# Side-chain edits to a minibinder against a Bacillaceae thioredoxin domain-containing protein

The target was a thioredoxin domain-containing protein from Bacillaceae.

Target sequence: MAEQQGFDQLVDIEEGDPGEVPVEHYPGPNVGDQALDFSLKTTAGKTVTLSELRGKKVILNFWATWCPPCKDEIPIFQEFHDKKNKDVVIMAINIDPQYNVKQYEKNMGMTFPVLLDEDDKINSAYDILTVPTTFIIDEKGVIIHKKIGAFTSLDELERAVN

Starting binder: WSEKEKRLVAEFKKLMANLKSGEEVERAFEIAIDSGNAEVLKDFASKYPKVVLTNIAYYAKSPEGREIAKKMLSLLAQ

Computed backbone of the complex, before any changes:
Amino acid sequence: MAEQQGFDQLVDIEEGDPGEVPVEHYPGPNVGDQALDFSLKTTAGKTVTLSELRGKKVILNFWATWCPPCKDEIPIFQEFHDKKNKDVVIMAINIDPQYNVKQYEKNMGMTFPVLLDEDDKINSAYDILTVPTTFIIDEKGVIIHKKIGAFTSLDELERAVN
Amino acid sequence: WSEKEKRLVAEFKKLMANLKSGEEVERAFEIAIDSGNAEVLKDFASKYPKVVLTNIAYYAKSPEGREIAKKMLSLLAQ
């Protein structure tokens, strides 16, 4: 069970130290891959389809309400969203939406799109091991940046977008 | 098991029966760690592997957290 869930990928096998693992060693799509298409509902019930966003960059973020580093980076995403860059869309996919996501969204002041992976299919297709995990997707649907862990500043996020 | 361990295992089971929020999920995980009971932590990990993986990665980023991450891995290996 634990081996199939990727625990070995978080441990330096030679030293047995739970240290940093290079991003490209995480499973799922990587920079240069076409982002996997999906349709999910927002917290407001609107259906959003990734492939319909061609022509814009997409910040695709996987997160959960039980995730402390996810909570830490939300203000950074909110500040980016508040700049109203119409060429970039944030899509925040909650991987475990049974836990009061709409109330959480309200409490945290999240006004960017929050999507609900209600049947676990999209985070499974992206092979998400840990949250937060963020992909920056260009206007043609190609992944140009993959981040494991939280962004720590608006400058870091802006550099990843560009 | 010690009296502390028995109490924590009972509290864990009660929480797991009706988790209502992400905060309760995080609390159940913390109780599993604090209990020192490998069966409880393994049970949690089988149901919430991403919670466990996320916290191991999060804790491993600091020297203080590395000891916590090592404890988690040790319990999971039993």

Every structure was computed, and every verdict on binding came from a prediction about the interface rather than a measurement.

## The patch around target Phe7

With p.Leu53Asp + p.Ala69Lys made in the starting design, the first template, binding was predicted to be poorer. Binder Leu53, in helix 4, had packed against target Phe7, Leu10 and Leu129, whereas aspartate only grazed this patch. Lys69, in helix 5, lost the alanine's contact with target Pro18, and the binder shifted. A carboxylate among nonpolar residues was a plausible cause, although the edits were not separated.

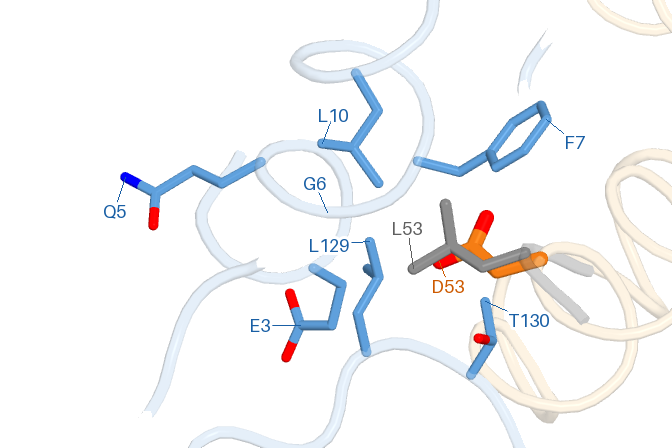
The p.Leu53Asp edit near target Phe7, Leu10 and Leu129, with the old side chain gray, the new one orange and target residues blue. Here and below, any dashes link polar atoms that lie close in one sampled model; the discussion ignores those that don't recur across predictions.

Through p.Pro49Thr + p.Leu76Tyr, predicted affinity fell sharply. Binder Pro49, in helix 4, had rested on target Gln5, and Leu76, in helix 5, on target Phe7. The variant could not be placed reliably on the target, so losing the proline's rigidity and adding aromatic bulk both remained possible explanations.

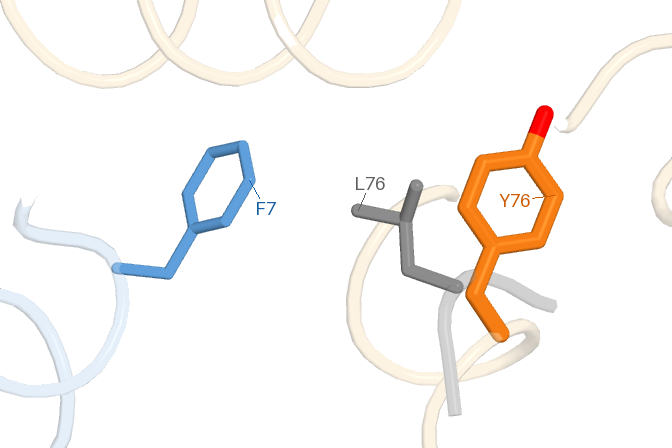
The p.Leu76Tyr edit beside target Phe7, with the variant laid onto the template's pose.

## Target Trp66, Pro68 and Pro69

When the binder carried p.Thr54Val + p.Pro63Glu, its predicted affinity rose. Binder Thr54, in helix 4, had packed on target Trp66 and Val131 and hydrogen-bonded to the Val131 backbone. Valine, similar in shape but lacking the hydroxyl, gave up that bond and added packing on target Cys67 and Pro69. The binder shifted, bringing Asn55 against target Pro68 and Tyr58 against target Asp72. Position 63, in helix 5, made no lasting contact in either form, though an indirect contribution could not be excluded. This variant became the template.

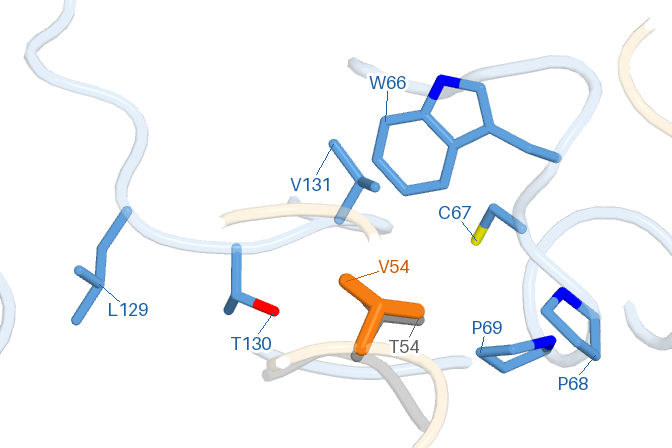
The p.Thr54Val edit among target Trp66, Cys67, Pro69 and Val131.

The p.Glu26Met + p.Val54Thr variant, modelled with the target, was seemingly a much weaker binder. Binder position 26, in helix 2, lay against target Trp66 with either side chain. Threonine recovered the backbone bond to target Val131 but lost Cys67 and Pro69, and the contacts of binder Asn55 with target Pro68 and binder Tyr58 with target Asp72 disappeared. In this setting, the bond apparently did not compensate for the lost packing.

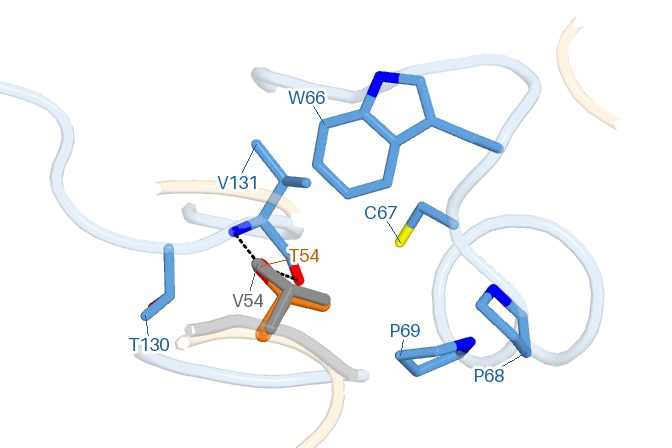
The p.Val54Thr edit near target Trp66, Pro69 and Val131.

## The contacts of binder helices 2 and 4

With p.Ala57Asp, binding was expected to be comparable, and the template was kept. Binder Ala57, in helix 4, had packed on target Val11, which aspartate merely brushed. That contact presumably contributed little, and the position seemed peripheral enough to accept a charge.

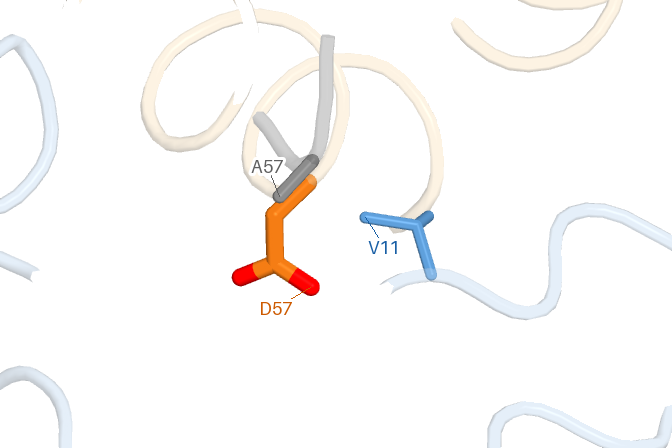
The p.Ala57Asp edit beside target Val11.

Through p.Val51Gln + p.Ala57Tyr, computed affinity dropped steeply. Binder Gln51, in helix 4, kept the valine's contact with target Trp66 and added hydrogen bonds to target Asp96 and Tyr99. Tyr57 left target Val11 for Phe7, Leu10 and Leu129 and bonded to the target's Glu3 backbone. However, the binder moved, and its Val52 and Leu53 came off target Phe7. The large ring may have displaced existing packing, a loss that new hydrogen bonds apparently did not repay.

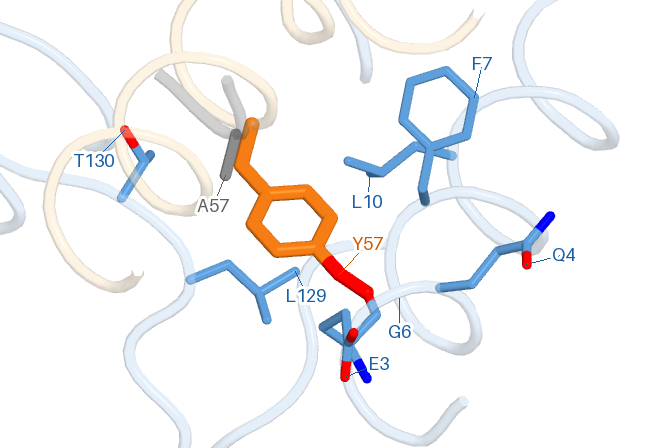
The p.Ala57Tyr edit near target Phe7, Leu10 and Leu129, with the old binder laid onto the new pose.

When the binder carried p.Gly22Lys + p.Leu76Trp, its predicted affinity fell greatly. Binder Gly22, in helix 2, had lain just within reach of target Thr65, Trp66 and Tyr99, and Leu76 just within reach of target Phe7. No dependable arrangement emerged for the variant. Both edits added bulk, so crowding was a reasonable but unconfirmed explanation.

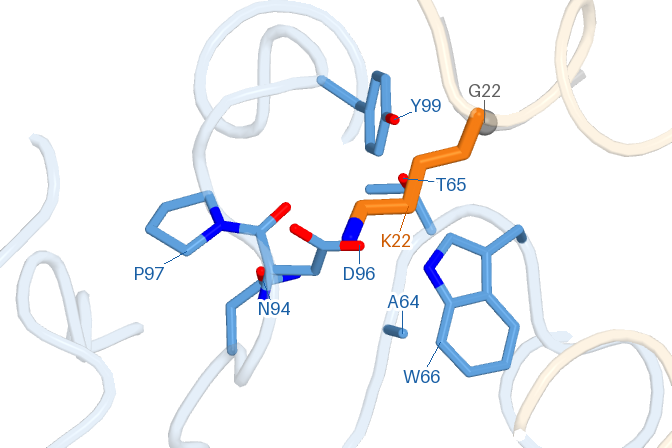
The p.Gly22Lys edit near target Thr65, Trp66 and Tyr99, with the variant laid onto the template's pose.

The modelled p.Lys20Phe + p.Asn55Arg variant appeared to bind far more weakly. Binder position 20, in a loop, only skimmed target Tyr99 before and after. In helix 4, Arg55 retained the asparagine's packing on target Pro68 but not its hydrogen bond to the target's Trp66 backbone. The pose changed, and binder Leu53 lost its whole hydrophobic patch. A long, charged side chain may have sat poorly beside Pro68, though the phenylalanine could also have been responsible.

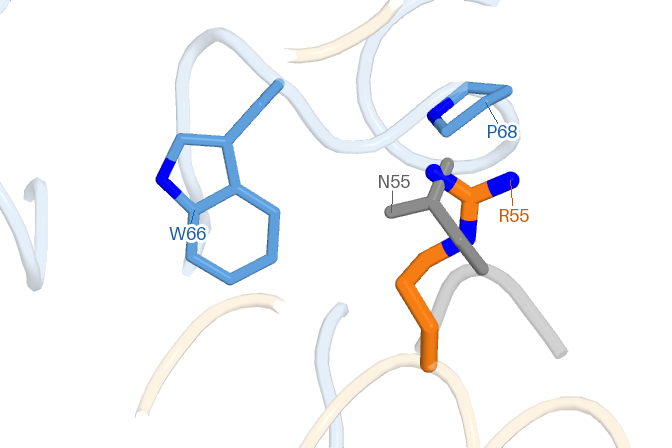
The p.Asn55Arg edit beside target Trp66 and Pro68.

With p.Leu53Val + p.Val54Ala, binding was predicted to be about the same, and the template stood. Binder Val53 kept target Phe7 and Leu10, exchanging Leu129 for Gly6. Ala54 kept only Trp66 of its former packing partners but formed a backbone hydrogen bond to target Thr130. As the binder shifted, its Lys50 gained a salt bridge with target Asp120. Smaller nonpolar residues thus seemed tolerable, perhaps because new contacts offset the losses.

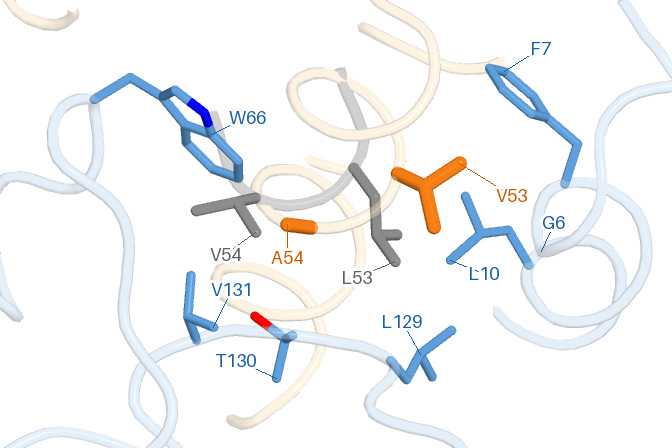
The p.Leu53Val + p.Val54Ala edits near target Phe7, Leu10, Trp66 and Thr130.

Through p.Val25Glu + p.Tyr58Asp, predicted affinity declined severely. Binder Val25, in helix 2, had packed on target Trp66 and Tyr99. Tyr58, in helix 4, had covered target Pro68 and Pro69 and hydrogen-bonded to target Asp72. The variant had no trustworthy pose. Either edit could have been unfavorable, since one brought a charge to aromatic rings and the other put a carboxylate near another carboxylate.

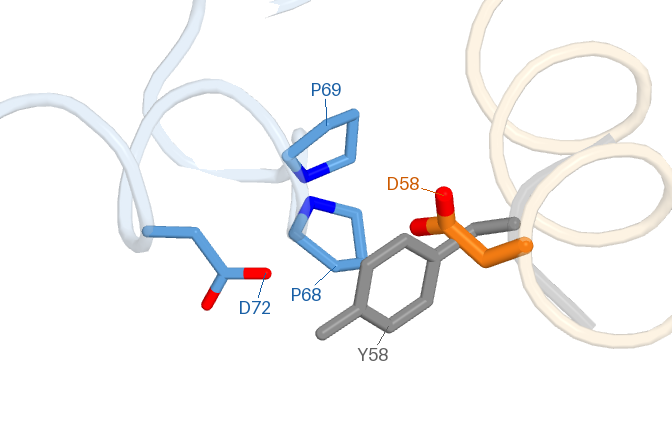
The p.Tyr58Asp edit near target Pro68, Pro69 and Asp72, with the variant laid onto the template's pose.

When the binder carried p.Lys20Tyr + p.Val25Phe, its expected affinity fell by a wide margin. Binder Lys20 had only skirted target Tyr99 and Asn100, while Val25 sat against target Trp66 and Tyr99. The new contacts could not be established. Phenylalanine preserved nonpolar character but may have been too large for the valine's site, and the tyrosine's share was unknown.

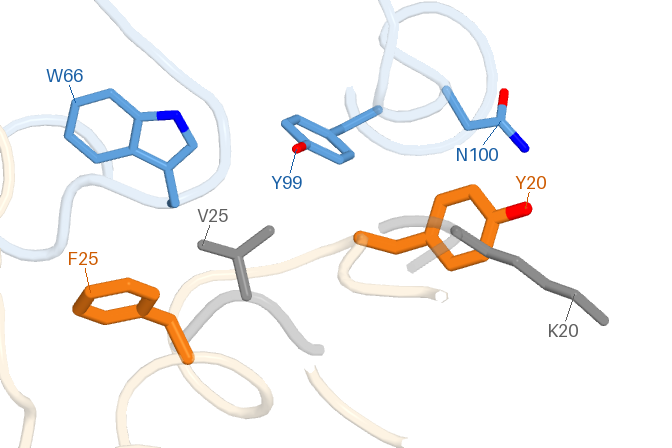
The p.Lys20Tyr + p.Val25Phe edits near target Trp66, Tyr99 and Asn100, with the variant laid onto the template's pose.

## Between target Trp66 and Val131

The p.Val54Ser + p.Ala69Leu variant seemed, in the model, a far weaker binder. Binder Ser54 touched target Thr130 and Val131 and bonded to the Val131 backbone, but surrendered the valine's packing on Trp66, Cys67 and Pro69. Binder Tyr58 also lost target Asp72. Leu69 found no stable partner, where alanine had grazed target Ile13. The loss suggested that a hydroxyl at position 54 could not replace contact with the tryptophan, although the leucine was not tested alone.

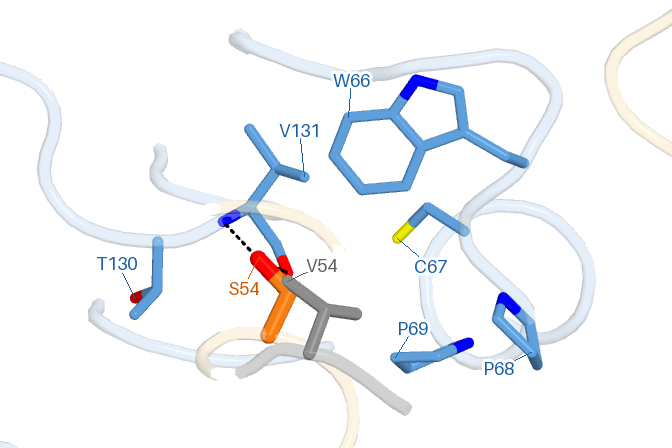
The p.Val54Ser edit near target Trp66, Thr130 and Val131.

With p.Val54Thr + p.Asn55Met, binding was predicted to be better. Binder Thr54 bonded to the target's Val131 backbone and, unlike serine, still packed on Trp66. Met55 gave up the asparagine's hydrogen bond but stayed on target Pro68, where a flexible, nonpolar chain plausibly suited the proline ring. Binder Lys50 gained target Ile128, while Tyr58 lost Pro68 and its bond to Asp72. Since threonine had earlier featured in a large predicted loss, its value evidently depended on the accompanying residues. This variant became the template.

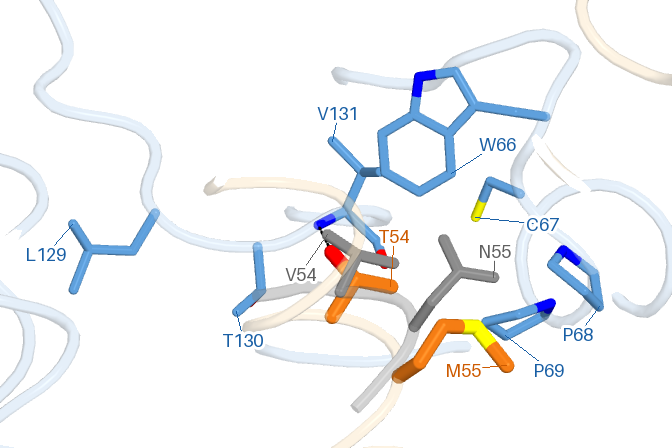
The p.Val54Thr + p.Asn55Met edits near target Trp66, Pro68 and Val131.

Through p.Val51Leu + p.Met55Val, modelled affinity fell markedly. Binder Leu51 still touched target Trp66, but Val55 no longer held target Pro68, and binder Lys50 and Thr54 both came off Trp66. Valine was perhaps too short at position 55, and leucine may have crowded its neighbors away from the tryptophan.

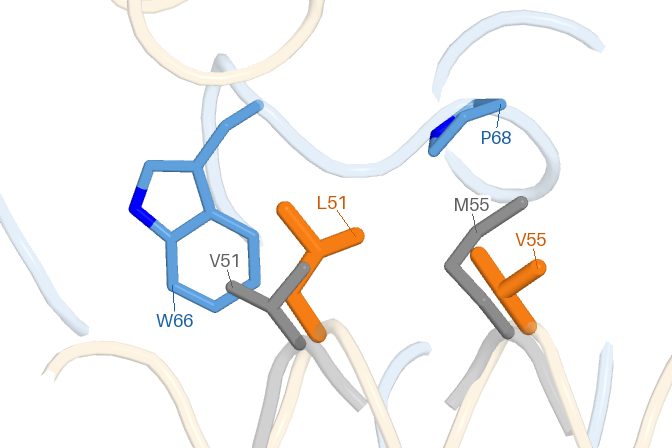
The p.Val51Leu + p.Met55Val edits beside target Trp66 and Pro68.

## The rim of the interface

When the binder carried p.Lys20Ile + p.Pro49Ala, its predicted affinity was far lower. In the template, binder Lys20 scarcely reached target Tyr99 and Pro49 had no consistent partner, yet the variant could not be positioned with confidence. The contacts did not explain this result, and an effect on the binder's own shape was possible.

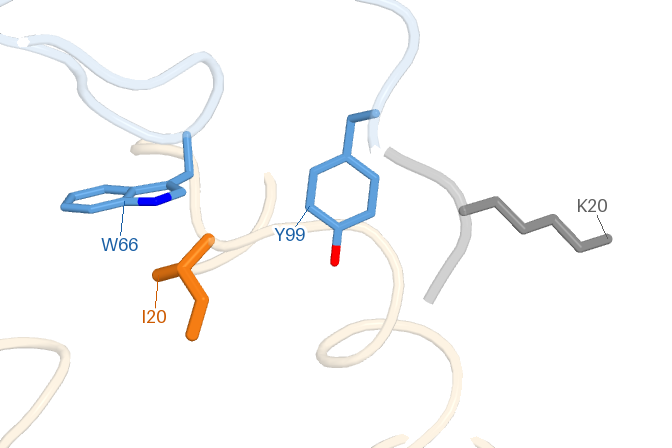
The p.Lys20Ile edit near target Trp66 and Tyr99, with the variant laid onto the template's pose.

The modelled p.Leu73Met variant was seemingly no different as a binder, and the edit was not retained. Binder Leu73, in helix 5, had lightly touched target Phe7 and Val11. Methionine packed on Phe7, and binder Tyr58 regained its bond to target Asp72. Either flexible nonpolar residue apparently sufficed here.

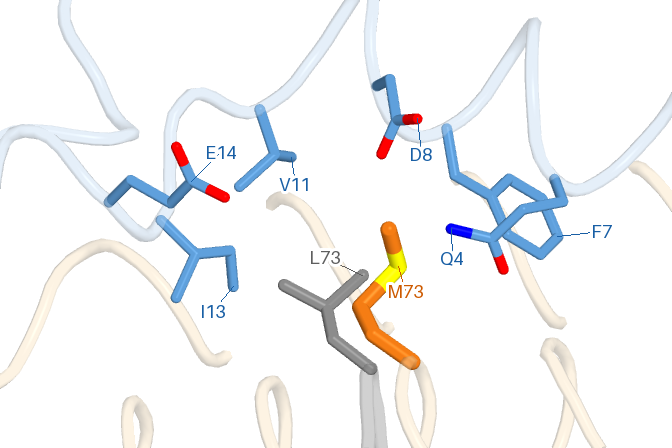
The p.Leu73Met edit near target Phe7 and Val11.

With p.Glu26Met alone, binding was predicted to improve. Binder Glu26 had packed on target Pro68, whereas methionine spanned both Pro68 and Trp66, probably a better match than a carboxylate for two nonpolar rings. This variant became the template. It differed from the much weaker-looking p.Glu26Met + p.Val54Thr variant only in having methionine rather than asparagine at position 55, which isolated the predicted benefit of Met55 in this background.

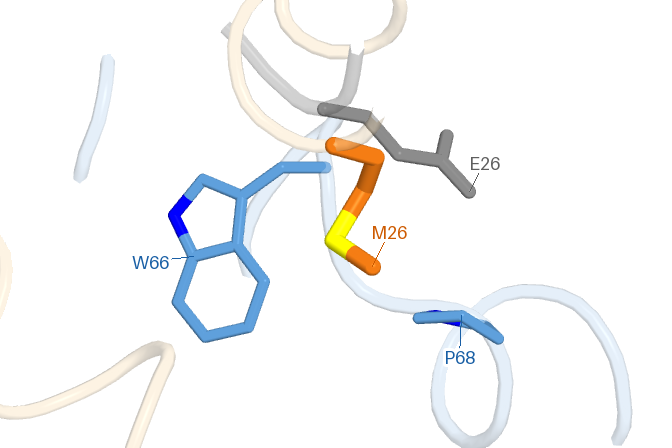
The p.Glu26Met edit beside target Trp66 and Pro68.

Through p.Leu19Met + p.Tyr48Lys, predicted affinity held steady, and the template was unchanged. Both binder loop residues had only brushed target Tyr99, as Met19 still did. Lys48 packed on and hydrogen-bonded to Tyr99 and formed a salt bridge with target Asp96. The binder shifted, however, and its Met26 lost target Pro68 while its Lys50 lost target Ile95, so gains and losses may have cancelled.

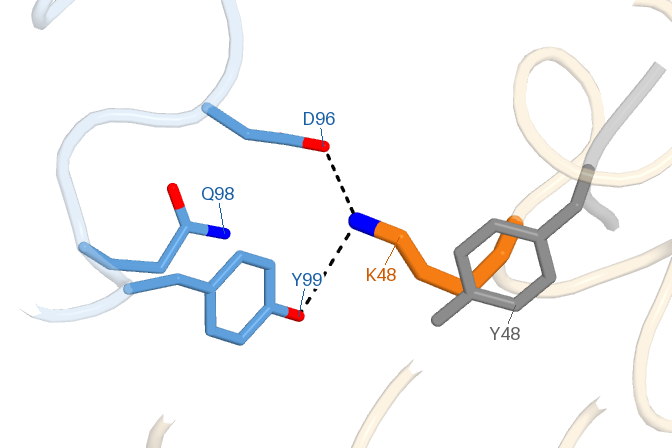
The p.Tyr48Lys edit near target Asp96 and Tyr99.

## The complex as a whole

The best design was the template carrying p.Glu26Met + p.Asn55Met + p.Pro63Glu relative to the start, with position 54 returned to threonine. It was predicted to bind far better than the starting design, with a confidently modelled interface.

Final binder: WSEKEKRLVAEFKKLMANLKSGEEVMRAFEIAIDSGNAEVLKDFASKYPKVVLTMIAYYAKSEEGREIAKKMLSLLAQ

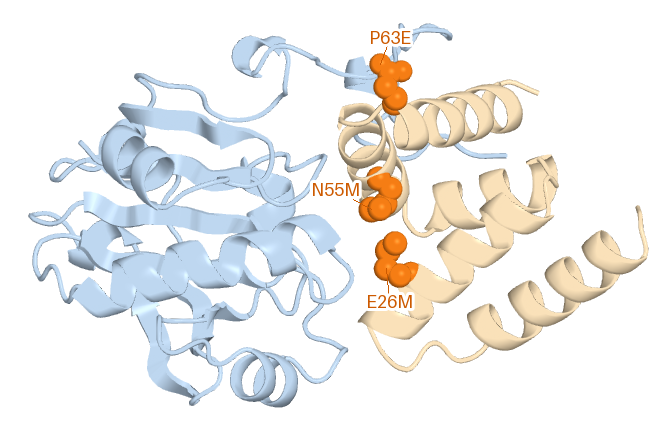
The whole final complex, with the target pale blue, the binder pale orange and side chains that differ from the start as orange spheres.

## What the target wanted from a binder

The predictions favored nonpolar packing around target Trp66 and Pro68. Binder Val25, Met26, Lys50, Val51 and Thr54 surrounded the tryptophan, Met26 and Met55 covered Pro68, and Tyr58 lay on Pro69. Long, flexible, uncharged side chains at positions 26 and 55 had the clearest support. Position 54 suited a small residue that kept contact with Trp66, with threonine also bonding to the target's Val131 backbone when paired with Met55. Lys50 additionally hydrogen-bonded to target Asn123 and the Ile128 backbone.

At the second patch, target Phe7 and Leu10, the predictions favored leucine or valine at binder position 53. Binder Ala60, Ala69 and Leu73 lay against target Pro18, and binder Arg66 paired with target Asp17. Positions 57 and 73 tolerated aspartate and methionine, respectively.

The predictions disfavored variants with carboxylates at binder positions 25, 53 or 58, added bulk at 22, 25, 51, 69 or 76, tyrosine at 57, serine at 54, arginine or valine at 55, or replacements for Lys20 or Pro49. All of these came from paired edits, so individual blame remained uncertain. New hydrogen bonds and salt bridges brought no predicted gain when packing on Phe7, Trp66 or both was given up.